Researcher: The target is PqqD, bacterial coenzyme PQQ synthesis protein D. Its site is largely helical, with several aromatic side chains and some charged loops.

Target sequence: MRKPKAKVVSGNYMDKIPHIAENHEWRELDDGIVEVDMPHKGFYAKIAQKFFHKPAVSHIKLDKYGSVVWKNIDGERTIYDIVGKMNETFPEEESDMLKRVITFFSTLEMNKFVVLK

Starting minibinder, 74 residues: DEEEEALVEEVLGGLRGDFNQRALQQISSDDPVKNLPFEELAESDDPAARRRYREEAARQERAARAAVRRLRAQ

The two are predicted to dock like this:
């Protein structure tokens, strides 16, 4: 009921450990770009296939930043640890990196690509 | 029509998920509005983000209603 904290940077969230969810096969393409498969099932998937030209399986190419984040998901690193890796890889972008990684994980979790434990 | 509205809400939920999947492909420092999930666009103070939200929300509403009406006409 109170104003929601849709994007809260807190110690509890950054202490979570992401795990790649089952049934999300992925591969590394040239230049280190990650492609993740997302099979679509259920009522909306049928609507999307029939009316929105959506395939039964989407192949999602992450950009260069999301690809590095994804490759650092090992079931042991916290989100905090992964932000550190991103700052090492992209030091010129450190001022915005924390917020972007948190937003990225929020979106991954909402789409069920990862589970945060 | 309660049935139509319930189906529209379900389709809208899926369209929002699809929008958020596209945001995953653009985690970029060049244009942070492109990286925002639908829910954050709705809450942003930035005029460009709010415009993007309004345009996408209108598109999704039209698409969801058209799809539900076509489905029910079968």

Modeller: The structures, and every verdict on whether binding rises, falls or holds, are computed rather than measured. At the start, both binder helices meet a target patch of Phe43, Tyr44, Ile47, Phe51 and Phe52, while binder Leu24 and Ile27 reach a second patch around target Phe104. Each round mutates the best design so far, the incumbent.

Researcher: Does the variant with L7N and E43D lose affinity for the target?

Modeller: Yes, it is predicted to, so the starting design stays. Leu7, in the binder's first helix, rests against target Phe43, while binder loop residue Glu43 has no steady partner. The variant has no reliable pose. A polar asparagine may suit that aromatic ring poorly, though this round cannot separate the mutations.

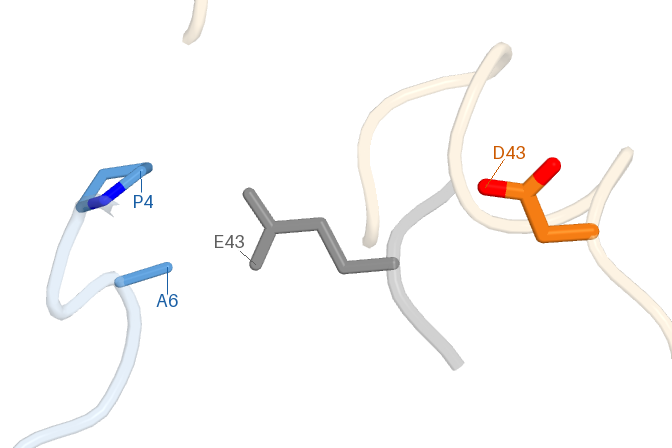
E43D is overlaid on the earlier pose near target Pro4 and Ala6, with the old side chain gray, the new one orange and target residues blue. In every panel, a dashed line is a polar contact in that particular model; some don't hold up in repeat predictions, and the text doesn't count them.

Researcher: Assume I27M is introduced. Is binding predicted to drop?

Modeller: No, it's predicted to rise, and I27M is carried forward. In the binder's loop, Ile27 touches target Asp63, Tyr65, Arg100 and Phe104. Met27 no longer packs against Asp63 but reaches target Gly66, Val69 and Val101, and its backbone hydrogen bond to Asp63 is joined by one to Arg100. The longer, unbranched chain probably fits deeper into this pocket. Binder Gln25, Ser29 and Glu40 also gain contacts with target Asp63, Arg100 and Ser106, respectively.

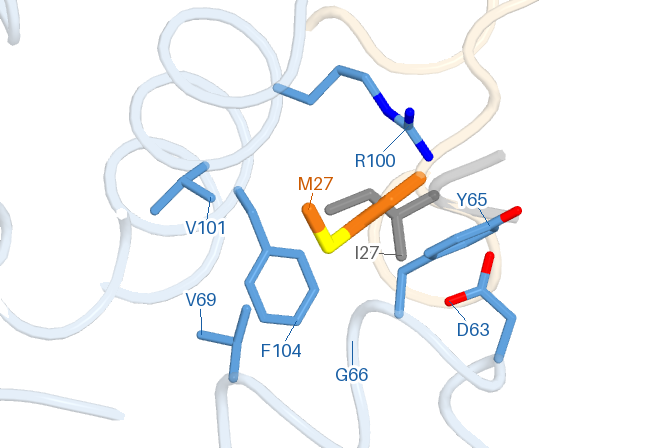
I27M is shown among target Tyr65, Val69, Arg100, Val101 and Phe104.

Researcher: Is A67P predicted to improve on the incumbent?

Modeller: No, it is a large predicted step backward. Ala67, in the binder's second helix, lies against target Phe51 and Phe52, and with proline no dependable pose emerges. Proline lacks the backbone NH that a helix needs, so it may distort this surface.

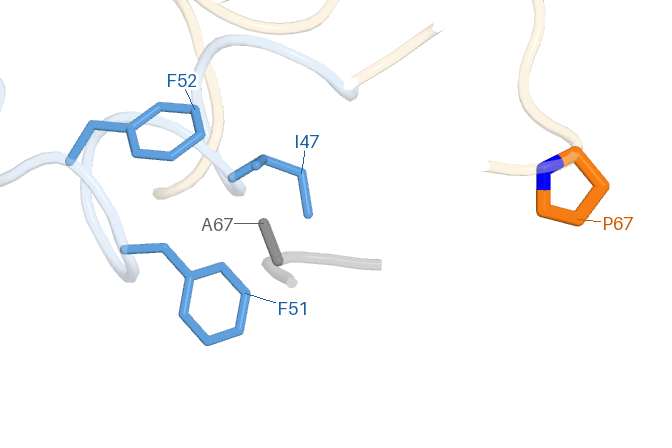
A67P is overlaid on the earlier pose beside target Ile47, Phe51 and Phe52.

Researcher: Do Q25D and E43D make this binder stickier?

Modeller: No, it is modelled as about equally sticky, so neither is kept. Binder position 25, in the first helix, retains its backbone-to-backbone hydrogen bond with target Asp63, which needs no particular side chain. Binder position 43 only grazes target Lys5 with either acid. Binder Leu24 loses target Phe104 at no evident net cost.

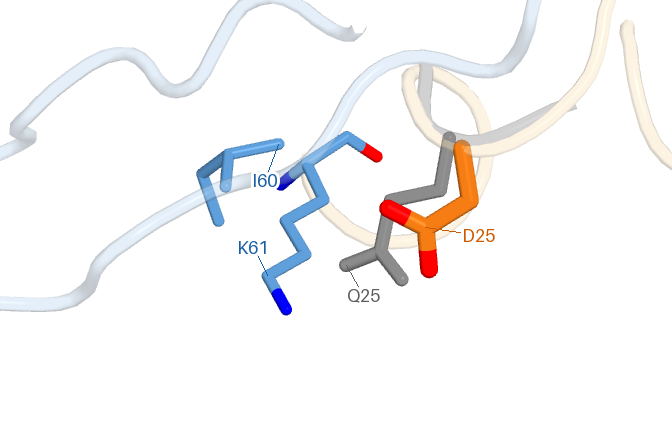
Q25D is shown near target Ile60 and Lys61.

Researcher: Does the variant with E10F and V11L lose affinity?

Modeller: Yes, predicted affinity falls. In the binder's first helix, Phe10 keeps target Phe43 and adds Tyr44, while Leu11 holds target Tyr44 and Ile47 but loses Phe52. The backbones of binder Gly14 and Leu15 gain hydrogen bonds to Tyr44, yet Leu15 stops packing there, and binder Leu7 and Leu71 leave Phe43. The added bulk may shift how the helices sit.

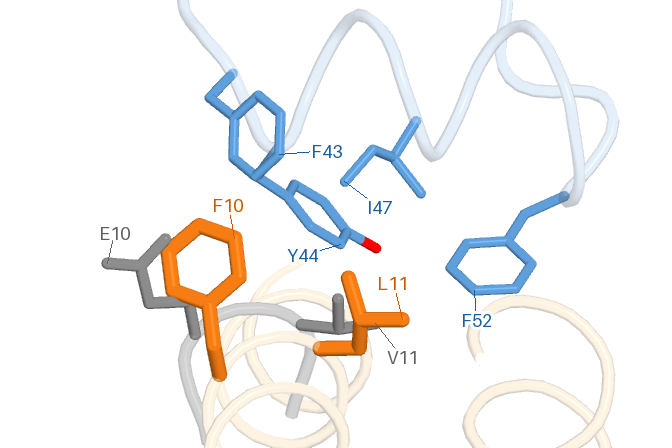
E10F and V11L are shown with target Phe43, Tyr44, Ile47 and Phe52.

Researcher: Suppose G14F and N35E go in. Is binding expected to drop?

Modeller: Yes, it is expected to drop. Binder Gly14, in the first helix, just brushes target Tyr44, and binder loop residue Asn35 skims target Thr103 and Thr107. The variant cannot be placed with confidence. A phenyl ring may not fit where glycine sits, but the new charge could also matter.

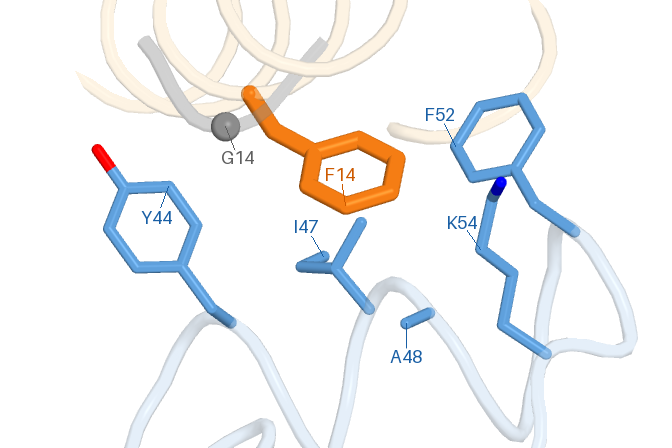
G14F is shown near target Tyr44, Ile47, Phe52 and Lys54.

Researcher: Would Q25M with D46Y be an improvement on the incumbent?

Modeller: No, the prediction is a step backward, with no trustworthy pose. Binder Gln25 bonds to target Asp63 through its backbone, and binder loop residue Asp46 has no lasting contact, so the contacts leave this loss unexplained.

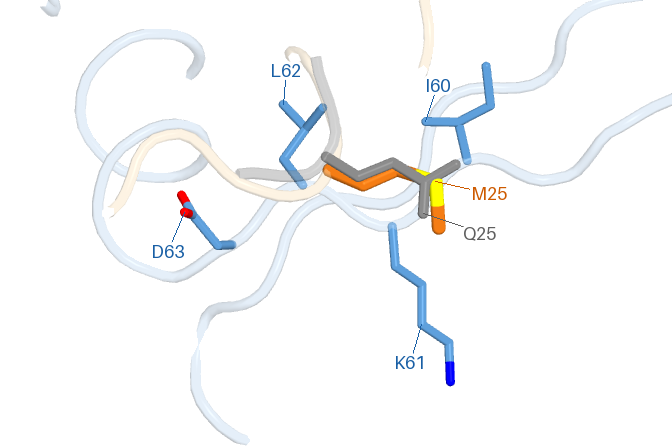
Q25M is shown beside target Ile60, Lys61, Leu62 and Asp63.

Researcher: Does V11A make the binder stickier?

Modeller: No, it is predicted to be far less sticky. Binder Val11 nestles among target Tyr44, Ile47 and Phe52, and the alanine variant finds no convincing pose. Removing two methyl groups probably leaves a gap in this hydrophobic cluster. The earlier leucine variant hints that bigger is no better, though it carries a second mutation.

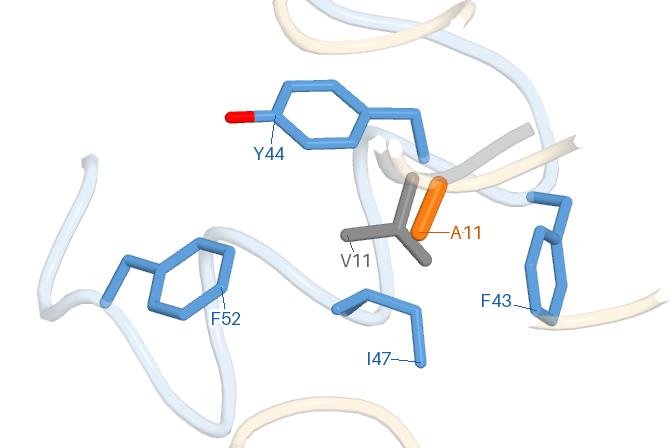
V11A is overlaid on the earlier pose among target Phe43, Tyr44, Ile47 and Phe52.

Researcher: Does the Q25A variant lose affinity?

Modeller: Yes, computed affinity is lower. Binder Ala25 makes the same backbone hydrogen bond to target Asp63 as glutamine does, so the contacts offer no explanation.

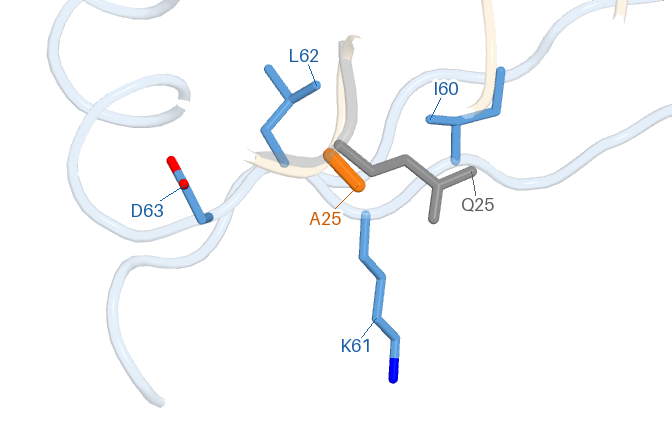
Q25A is shown beside target Ile60, Lys61, Leu62 and Asp63.

Researcher: Assume N20T and L24Y are introduced. Is binding predicted to drop?

Modeller: Yes, it's predicted to drop sharply, and the pose becomes uncertain. In the binder's first helix, Asn20 makes a backbone hydrogen bond to target Asn111, and Leu24 sits among target Phe104, Thr107, Leu108 and Phe113. Tyrosine may be too large and polar for that hollow, and threonine's branching may also strain the helix.

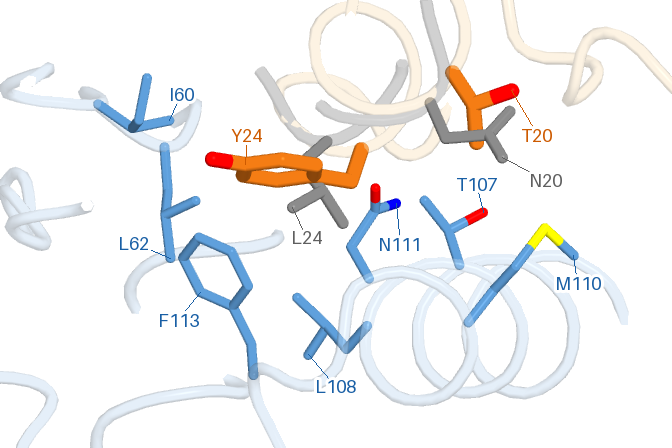
N20T and L24Y are shown with target Thr107, Leu108, Asn111 and Phe113.

Researcher: Is the variant with E10N and L24Q predicted to beat the incumbent?

Modeller: No, it is predicted to fall behind. Binder Asn10 still touches target Phe43. Binder Gln24 keeps target Thr107, Leu108 and Phe113 but trades Phe104 for Asn111. An amide in this oily hollow plausibly costs more than is recovered by new contacts from binder Gln25 and Gln26 to target Ile60 and Asp63, although E10N may contribute.

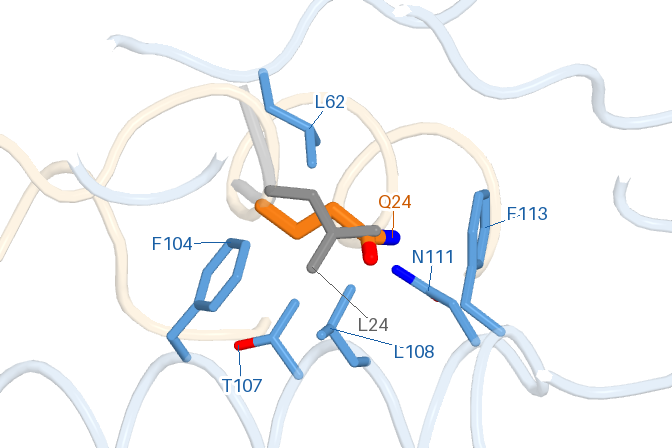
L24Q is shown among target Phe104, Thr107, Leu108, Asn111 and Phe113.

Researcher: Do D18Y and E40P make the binder stickier?

Modeller: No, it is modelled as less sticky. Binder Asp18, in the first helix, packs and hydrogen-bonds with target Tyr44 and forms a salt bridge with target Lys54. Binder loop residue Glu40 hydrogen-bonds to target Ser106. The variant has no settled pose, and either tyrosine's bulk or proline's rigidity could be disrupting these polar links.

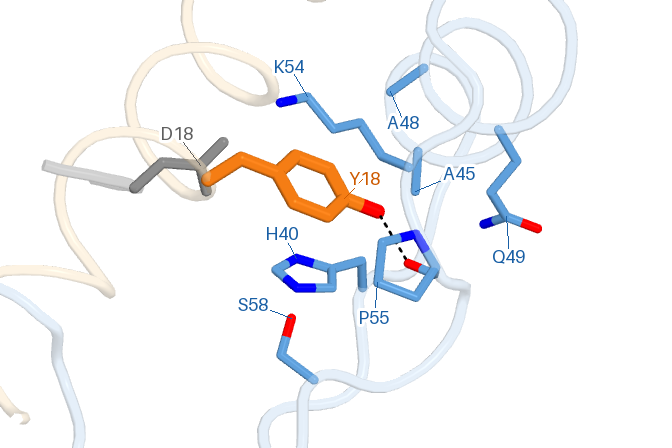
D18Y is shown near target His40, Lys54 and Ser58.

Researcher: Does the variant with E10R and D18L lose affinity?

Modeller: Yes, a loss is predicted. Binder Arg10 stays on target Phe43. Binder Leu18 leans on target Lys54, without the salt bridge or any contact with Tyr44. Binder Val11 and Ser28 gain contacts, while Leu15, Asn20 and Ser29 lose some. Leucine's inability to hydrogen-bond to Tyr44 may matter, but its effect is not isolated.

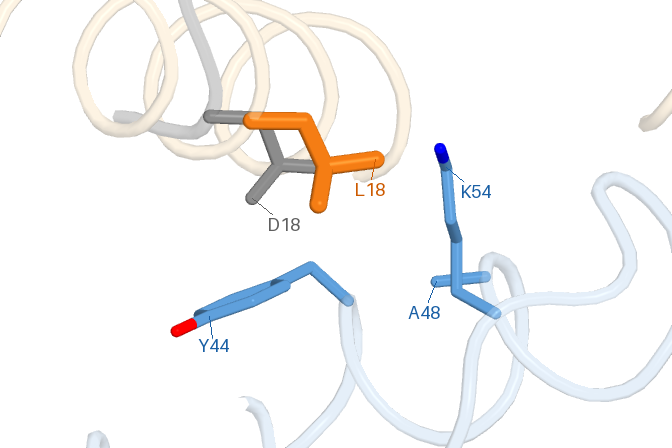
D18L is shown with target Tyr44, Ala48 and Lys54.

Researcher: Suppose A67I is made. Is binding expected to drop?

Modeller: Yes, a drop is expected. Binder Ile67 keeps target Phe52 but loses Phe51. Binder Val11 also parts from target Ile47 and Phe52, and binder Ala63 from Phe52. The branched side chain seems to wedge apart surfaces that alanine lets close. Together with the proline result, this suggests a need for a small, helix-friendly residue.

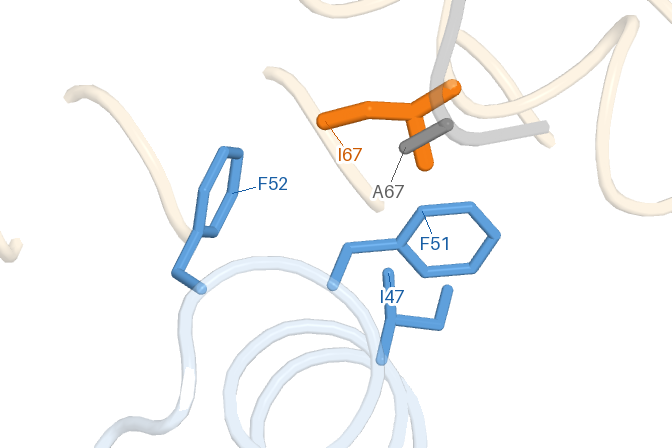
A67I is shown beside target Ile47, Phe51 and Phe52.

Researcher: Is D18Q with Q26N predicted to improve on the incumbent?

Modeller: Yes, it is a predicted improvement, and both join I27M. Binder Gln18 keeps the hydrogen bond to target Tyr44 and lies along Lys54, so the salt bridge appears dispensable. Binder loop position 26 only grazes target Asp63 either way. Binder Gln25 exchanges its bond to Asp63 for one to the target's Lys61 backbone and touches target Ile60. Binder Gly17 takes over from Asn20 in making a backbone hydrogen bond to target Asn111, and binder Ser29 stops packing against target Arg100. Neither mutation can take the credit alone.

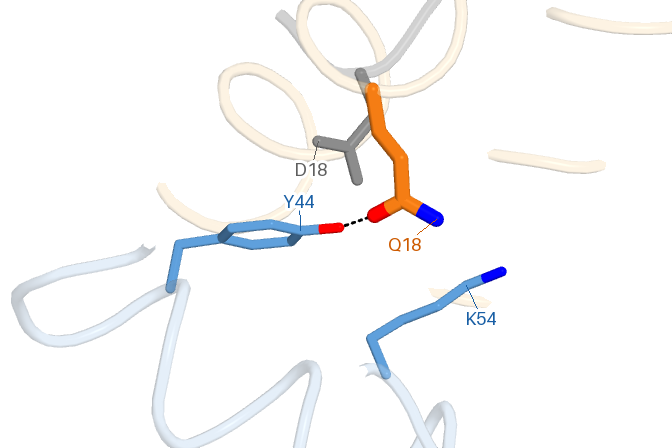
D18Q is shown with target Tyr44 and Lys54.

Researcher: Do Q21A and E40Y make the binder stickier?

Modeller: Yes, it is predicted to be stickier, and both are kept. Binder position 21, in the first helix, touches target Ile60 before and after. Binder Glu40 by now only skims target Thr103 and Ser106, whereas Tyr40 packs against both, reaches target Met110 and hydrogen-bonds to Ser106. Binder Gln18 also gains target His40. A ring bearing a hydroxyl plausibly suits this partly polar surface, though alanine may help by steadying the helix.

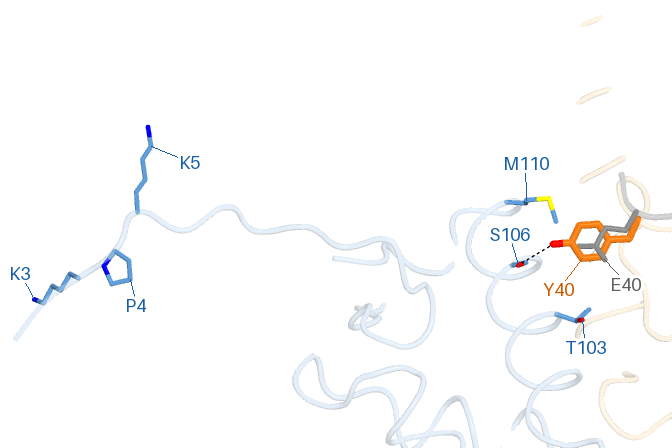
E40Y is shown with target Thr103, Ser106 and Met110.

Researcher: Does the variant with L15F and D30H lose affinity?

Modeller: No, predicted affinity is about preserved, so the incumbent stays. Binder Phe15, in the first helix, covers target Tyr44 and Phe52 as leucine does, but binder Val11 loses both and Gln18 stops packing against Tyr44. In the binder's loop, His30 replaces a salt bridge to target Arg100 with a hydrogen bond and removes a negative charge close to target Asp96. The gains and losses may cancel.

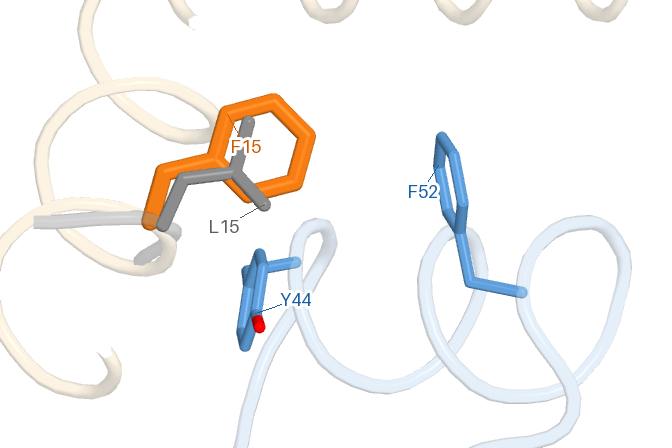
L15F is shown with target Tyr44 and Phe52.

Researcher: Which design comes out best overall?

Modeller: The one carrying D18Q, Q21A, Q26N, I27M and E40Y. It is predicted to bind far better than the start, with a confidently modelled interface.

Final sequence: DEEEEALVEEVLGGLRGQFNARALQNMSSDDPVKNLPFEYLAESDDPAARRRYREEAARQERAARAAVRRLRAQ

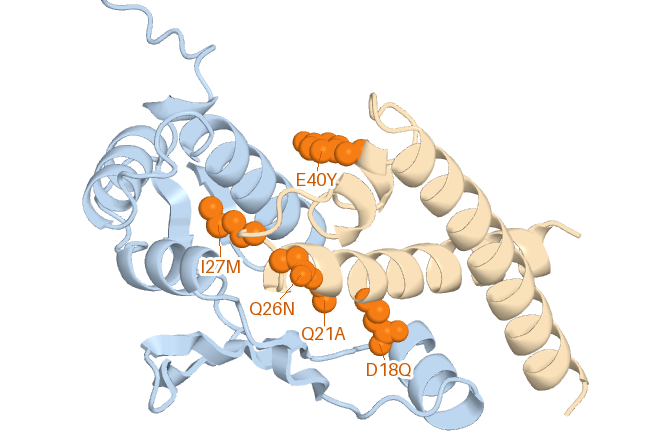
The final complex shows the target in pale blue and the binder in pale orange, with side chains that differ from the start as orange spheres.

Researcher: What does this target want from a binder?

Modeller: The predictions favor closely fitted hydrophobic side chains on both patches. Against the target's aromatic stretch from Phe43 to Phe52, that means binder Leu7, Val11, Leu15 and Leu71, with a small alanine at 67. Around target Phe104, they favor leucine at binder position 24 and a long, flexible methionine at 27, the only gain traced to a single mutation.

At the edges, they favor side chains that both pack and hydrogen-bond: binder Gln18 by target Tyr44 and Lys54, and binder Tyr40 by target Ser106 and Met110, though each arrives with a partner mutation. They disfavor shrinking binder Val11 or putting proline or isoleucine at 67. Less certainly, since the evidence comes from paired mutations, they also disfavor polar residues at binder positions 7 and 24, extra bulk at 11 and 14, and leucine or tyrosine at 18.